# Nanobody substitutions against a PqqD family protein

Our target is a PqqD family protein from a Xanthomonadales bacterium: MYQINPKVLKTPVEDGKILLLEPKTGMYYELDETSCHIFQLLSQGETSESIVQKLVENYDVSNHQAEEDYQLFLQQLIEKNIVFEG

Our starting nanobody, numbered sequentially along the chain: DVQLVESGGGLVQPGGSLRLSCAASESISSIPELAWYRQGPGEQRELVAVIYLFGMKAYADSVKGRFTISRDNAKNMVYLLMSNLRPEDTAVYYCNREKRGPWGQGTQVTVSS

Backbone model:
Amino acid sequence: MYQINPKVLKTPVEDGKILLLEPKTGMYYELDETSCHIFQLLSQGETSESIVQKLVENYDVSNHQAEEDYQLFLQQLIEKNIVFEG
Amino acid sequence: DVQLVESGGGLVQPGGSLRLSCAASESISSIPELAWYRQGPGEQRELVAVIYLFGMKAYADSVKGRFTISRDNAKNMVYLLMSNLRPEDTAVYYCNREKRGPWGQGTQVTVSS
Repeated sequence: MYQINPKVLKTPVEDGKILLLEPKTGMYYELDETSCHIFQLLSQGETSESIVQKLVENYDVSNHQAEEDYQLFLQQLIEKNIVFEG
Repeated sequence: DVQLVESGGGLVQPGGSLRLSCAASESISSIPELAWYRQGPGEQRELVAVIYLFGMKAYADSVKGRFTISRDNAKNMVYLLMSNLRPEDTAVYYCNREKRGPWGQGTQVTVSS
């Protein structure tokens, strides 16, 4: 189960975007559209399987493609210390 | 065998705008990290902006709020929209994936009155 790092600072900005600050590195990340939706689902405790299903339901993408892209994105979030397995 | 070709540079006055383009020879839809870098005279190459999967982006502090990175997977293009340009933005700009070589020739941006 994956969770948002509670030390990451979250600031909603214009047009439904979210700005994240990772305090250990000082890096800022901008999330919008799909990345913002994925982040919100993770924040709500959704499982990877549920998130992939919602990507398929809300976007014109095959289940296989959604799963591959989501797994790559999840690894990016872990590498950037935005998400952890816990 | 993946080629990334930069274009769109030029001479512009302070406060001006430019859009840089990066054309890829292959599909970029599943490339997890595409980025713009720049290298000023006598300087090391530095990261300017990154676009990740699903539209997550990161920016250097010096360009935050002025530059916007985007990608068009259908056209295999990455863009850098530069606004409110300053003389300090003068550099050769490069597009690259995951900070991997080889680097292209880049595109020169010169901000001068």

Every structure and outcome here comes from computation, with nothing measured at the bench.

## Lys57 to Leu

We begin in the binder's CDR2, where Lys57 makes a backbone hydrogen bond with target Glu30 and a salt bridge with Asp32. With leucine here, predicted affinity improves, giving us a new running best.

The salt bridge goes, but the backbone bond stays. Binder Tyr59 now pairs its backbone with target Tyr28, binder Asp61 packs against that same residue, and binder Tyr52 hydrogen-bonds to target Lys80. Perhaps leucine helps CDR2 settle along the target's strand.

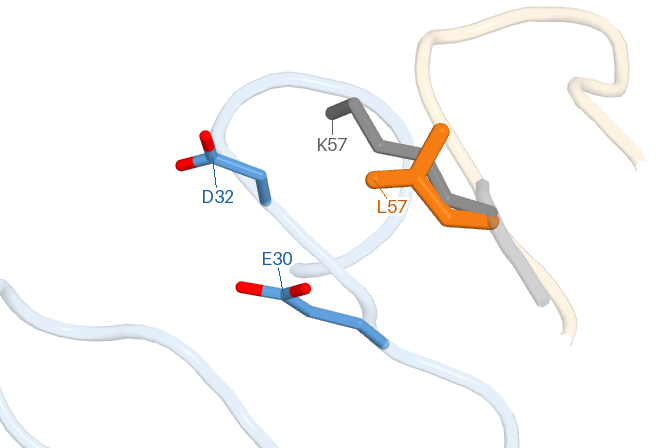
Lys57 to Leu beside target Glu30 and Asp32, with the old side chain gray, the new one orange and target residues blue. Here and below, any dashes link polar atoms that lie close in one sampled model; only those that persist from model to model count as bonds in the text.

## Ala58 to Ile

Next door, binder Ala58 rests against Tyr29 on that strand. For isoleucine, we compute much weaker binding. No reliable pose emerges, so we can only suspect that a bulky, branched side chain lacks room.

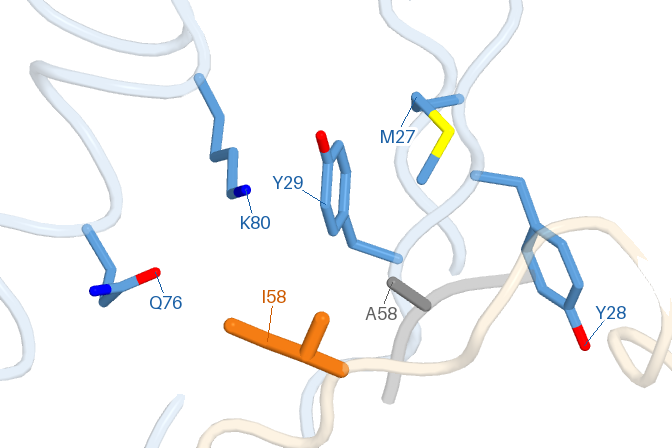
Ala58 to Ile, with target Met27, Tyr28 and Tyr29.

## Tyr52 to Trp

Tyr52, in CDR2, lies against target Tyr29, Gln76 and Lys80, hydrogen-bonding to the lysine. Tryptophan appears detrimental to predicted binding.

It keeps those neighbors but hydrogen-bonds to Gln76 instead. Binder Ala58 and Tyr59 lose their strand contacts, suggesting that the larger ring displaces the loop.

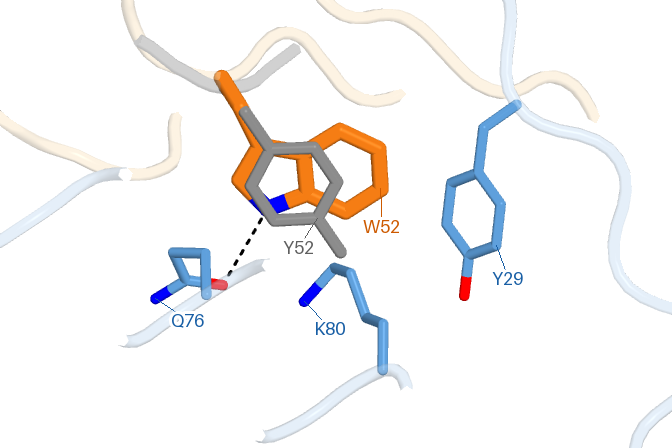
Tyr52 to Trp, with target Tyr29, Gln76 and Lys80.

## Tyr52 to Gly

What if we remove that ring altogether, with its packing and its bond to target Lys80? Predicted affinity declines from the running best.

Glycine only grazes target Gln76. Binder Glu33 and Met56 pick up contacts with Lys80, but apparently cannot replace the tyrosine.

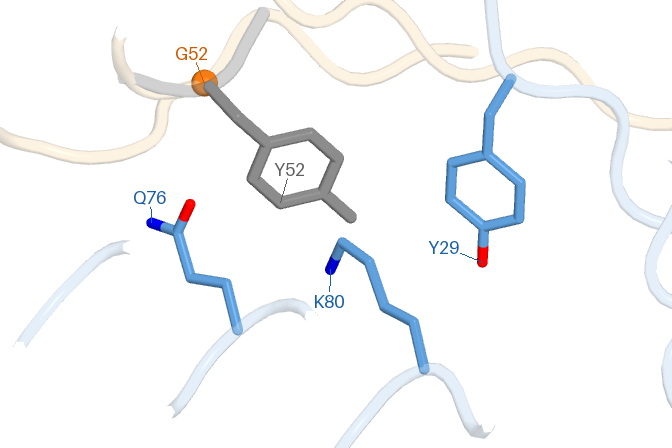
Tyr52 to Gly, with target Tyr29, Gln76 and Lys80.

## Met56 to Asn

CDR2's Met56 nestles among target Tyr29, Leu31, Phe73 and Leu77. With asparagine, computed binding is far weaker, and the model cannot place the binder with confidence. A short, polar amide probably suits these hydrophobic surroundings poorly.

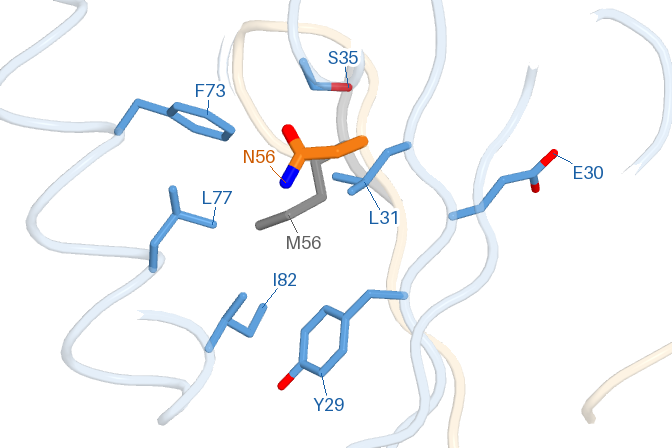
Met56 to Asn, laid onto the earlier design's pose, with target Tyr29, Leu31, Phe73 and Leu77.

## Phe54 to Ala

Phe54, also in CDR2, sits among the target's helices, touching Thr34, Ser35, Ile38, Leu55, Asp69, Tyr70 and Phe73, while its backbone hydrogen-bonds to Ser35. Alanine appears highly detrimental to predicted binding.

It retains backbone bonding to Ser35 but packs only against Leu72 and Phe73. Binder Tyr52, Leu53 and Met56 lose contacts too, so the ring probably anchors the whole loop.

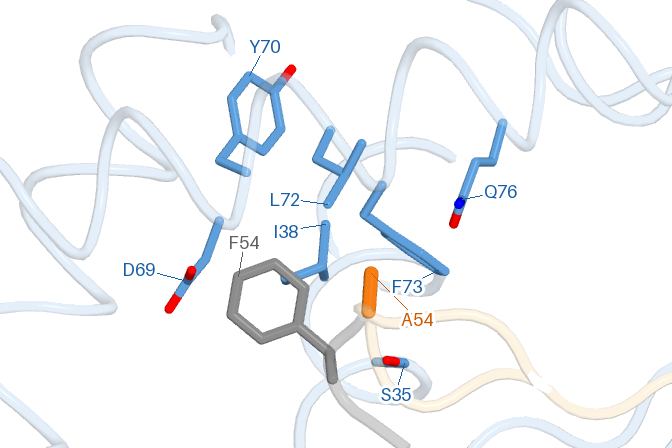
Phe54 to Ala, with target Ser35, Ile38, Asp69, Tyr70, Leu72 and Phe73.

## Tyr59 to Gln

Further along CDR2, Tyr59 makes its backbone hydrogen bond with target Tyr28. This variant puts glutamine there, and predicted affinity falls.

Glutamine hardly reaches Tyr28, and the binder's framework residues Asp61 and Lys64 come away from target Tyr28 and Leu19. Although the original bond involves only backbone, the aromatic side chain may help hold that backbone in position.

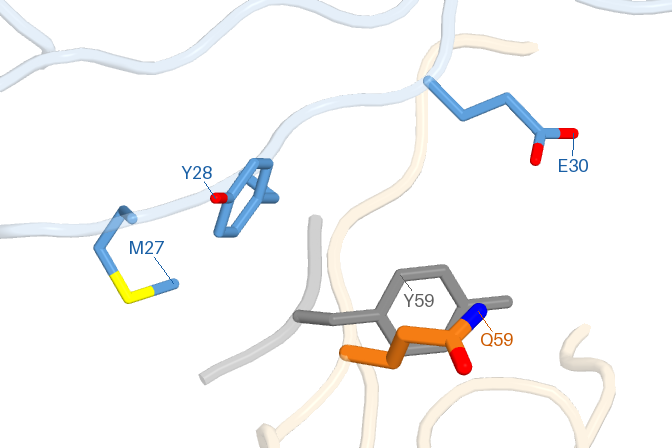
Tyr59 to Gln, with target Met27, Tyr28 and Glu30.

## Leu53 to Pro

Leu53 of CDR2 leans on a target helix at Asp69, Leu72 and Phe73. For proline, we compute weaker binding.

Proline just brushes Asp69 and Phe73, and binder Pro32 loses its backbone bond to target Gln76. Shorter reach and a constrained backbone could both contribute.

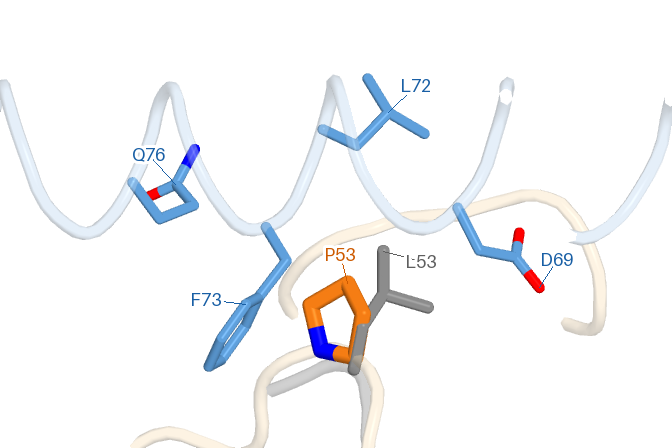
Leu53 to Pro, with target Asp69, Leu72, Phe73 and Gln76.

## Tyr52 to Ser

Back at binder Tyr52, with its contacts to target Tyr29, Gln76 and Lys80, we try serine, which also carries a hydroxyl. It appears very damaging to predicted binding, and we get no trustworthy pose.

Tyrosine probably combines the right ring size with the right hydroxyl position. Why serine fares worse than glycine remains unexplained.

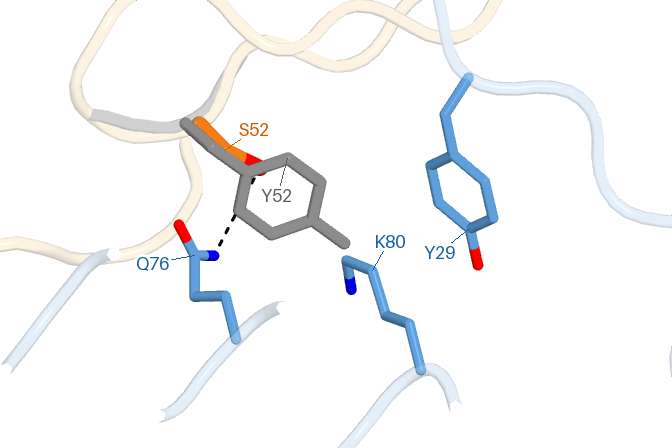
Tyr52 to Ser, with target Tyr29, Gln76 and Lys80.

## Ile31 to Leu

Now to CDR1, where Ile31 has no lasting contact with the target. With leucine, predicted affinity rises, and this variant becomes the running best.

Leucine makes no lasting contact either, but Glu98 in the binder's CDR3 gains a salt bridge with target Lys80. The effect is presumably indirect, perhaps through loop shape.

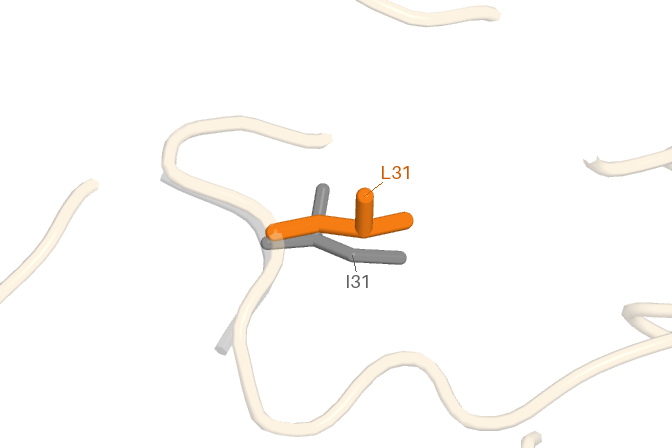
Ile31 to Leu, with no target residue close enough to be drawn.

## Pro32 to Tyr

Its CDR1 neighbor Pro32 hydrogen-bonds through the backbone to target Gln76. For tyrosine, we compute tighter binding, so we carry this substitution forward too.

Tyrosine itself scarcely touches Gln76. Binder Glu33 now hydrogen-bonds to that residue, though it also approaches the like charge of target Glu79. Removing proline's constraint may let the loop rearrange.

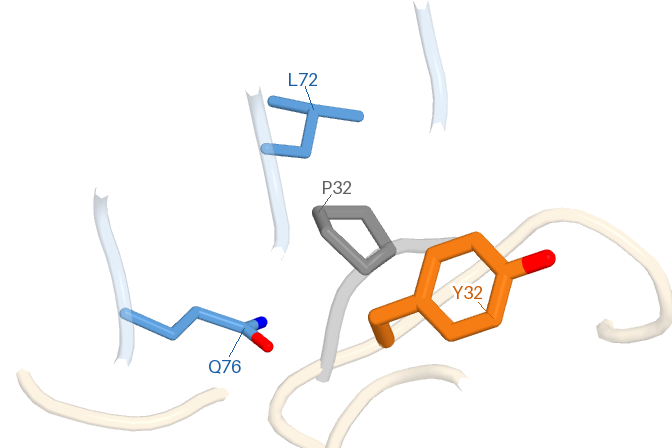
Pro32 to Tyr, with target Leu72 and Gln76.

## Phe54 to Val

We return to binder Phe54, set among target residues including Ile38, Tyr70 and Phe73, and substitute valine. This appears severely detrimental to predicted binding, with no dependable pose. Taken with alanine, it suggests that a small hydrophobic side chain cannot fill the ring's space.

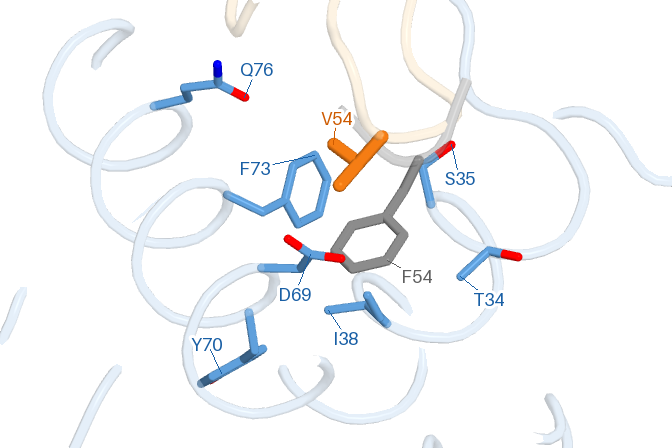
Phe54 to Val, laid onto the earlier design's pose, with target Ser35, Ile38, Tyr70 and Phe73.

## Glu98 to Val

In CDR3, Glu98 holds its salt bridge with target Lys80. With valine, predicted affinity drops sharply from the running best.

Valine keeps no stable target contact, and binder Leu47, Tyr52 and Asp61 lose contacts with target Met27, Tyr29 and Gly26, respectively. The charge pair may steady the whole pose.

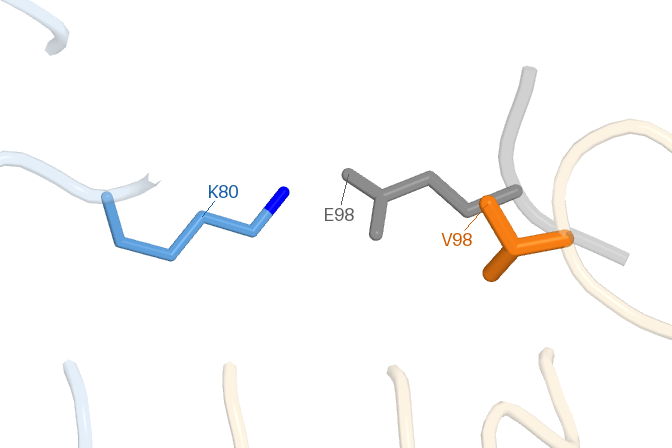
Glu98 to Val, with target Lys80.

## Ala58 to Ser

Here we give binder Ala58, against target Tyr29, just an added hydroxyl. Computed binding is much weaker.

Serine still packs on Tyr29, so the contacts do not explain the drop. Considering isoleucine as well, we might infer a snug, nonpolar spot that tolerates neither bulk nor a buried hydroxyl.

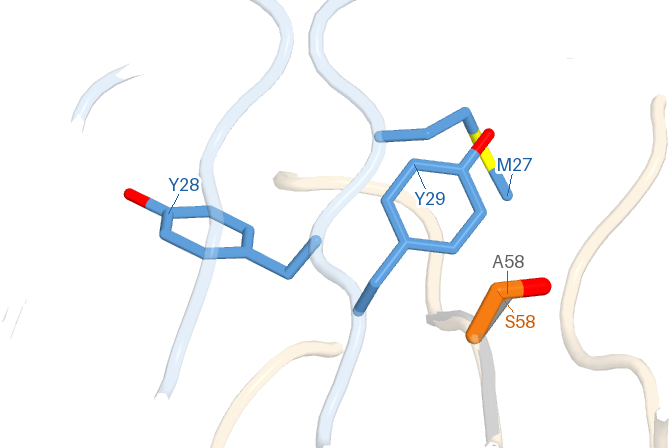
Ala58 to Ser, with target Met27, Tyr28 and Tyr29.

## Glu33 to Ser

CDR1's Glu33 hydrogen-bonds to target Gln76 while sitting near the negative Glu79. Serine appears unfavorable for predicted binding.

It keeps the hydrogen bond and removes the like-charge pairing. However, binder Leu53 loses a backbone bond to Gln76, and binder Leu47 leaves target Met27. Those losses may outweigh any electrostatic relief.

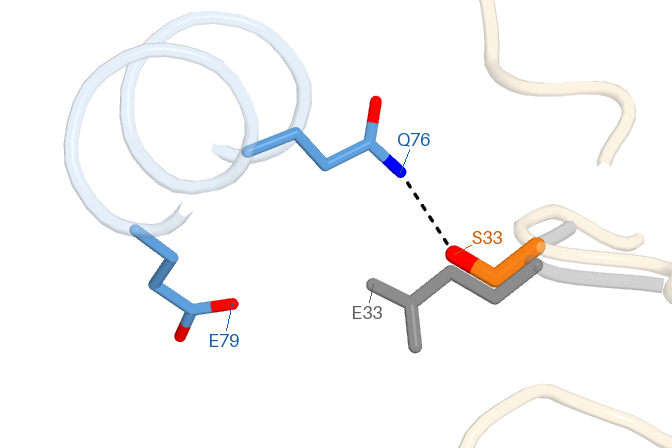
Glu33 to Ser, with target Gln76 and Glu79.

## Met56 to Phe

Binder Met56 occupies the hydrophobic patch of target Tyr29, Leu31, Phe73 and Leu77. With phenylalanine, predicted affinity declines.

The ring keeps those partners and reaches Gln76 and Ile82 as well, but binder Glu33, Leu47 and Tyr52 lose contacts. Alongside asparagine, this suggests a site that prefers a side chain both hydrophobic and flexible.

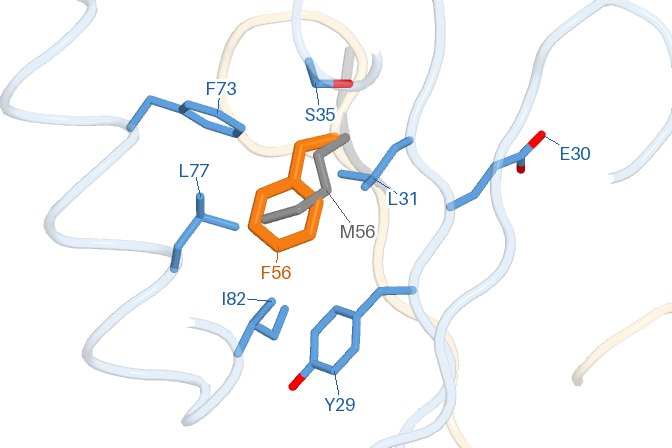
Met56 to Phe, with target Tyr29, Leu31, Phe73, Leu77 and Ile82.

## What this target wants

Our best design combines Lys57 to Leu, Ile31 to Leu and Pro32 to Tyr. Its interface is confidently modelled, and it is predicted to bind far better than the start.

Its sequence: DVQLVESGGGLVQPGGSLRLSCAASESISSLYELAWYRQGPGEQRELVAVIYLFGMLAYADSVKGRFTISRDNAKNMVYLLMSNLRPEDTAVYYCNREKRGPWGQGTQVTVSS

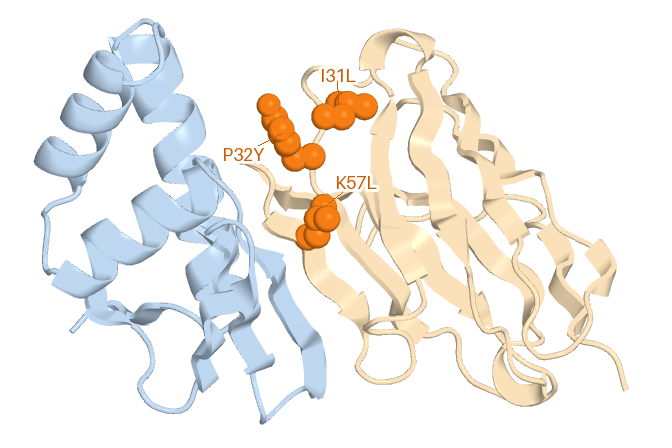
The whole final complex, with the target pale blue, the binder pale orange and side chains that differ from the start as orange spheres.

The predictions favor an interface carried by CDR2. They prefer a large aromatic ring at binder position 54 among the target's helices, leucine at 53 against Leu72 and Phe73, and flexible methionine at 56 in the hydrophobic patch. At binder position 52 they favor tyrosine, which spans target Tyr29, Gln76 and Lys80.

Along the target's strand, they favor backbone pairing through binder Leu57 and Tyr59, with little alanine between them and the framework resting on target Leu19, Met27 and Tyr28. Outside CDR2, they favor glutamate at binder position 98 facing target Lys80, and glutamate at 33 beside Gln76. Binder Leu31 and Tyr32 seem to help indirectly.

Within the binder, the predictions argue against shrinking 54, resizing 52, putting proline at 53, adding bulk or polarity at 56 or 58, and giving up the Glu98 salt bridge. They also favor judging each substitution by the whole interface, since a side chain can gain contacts while its neighbors lose theirs.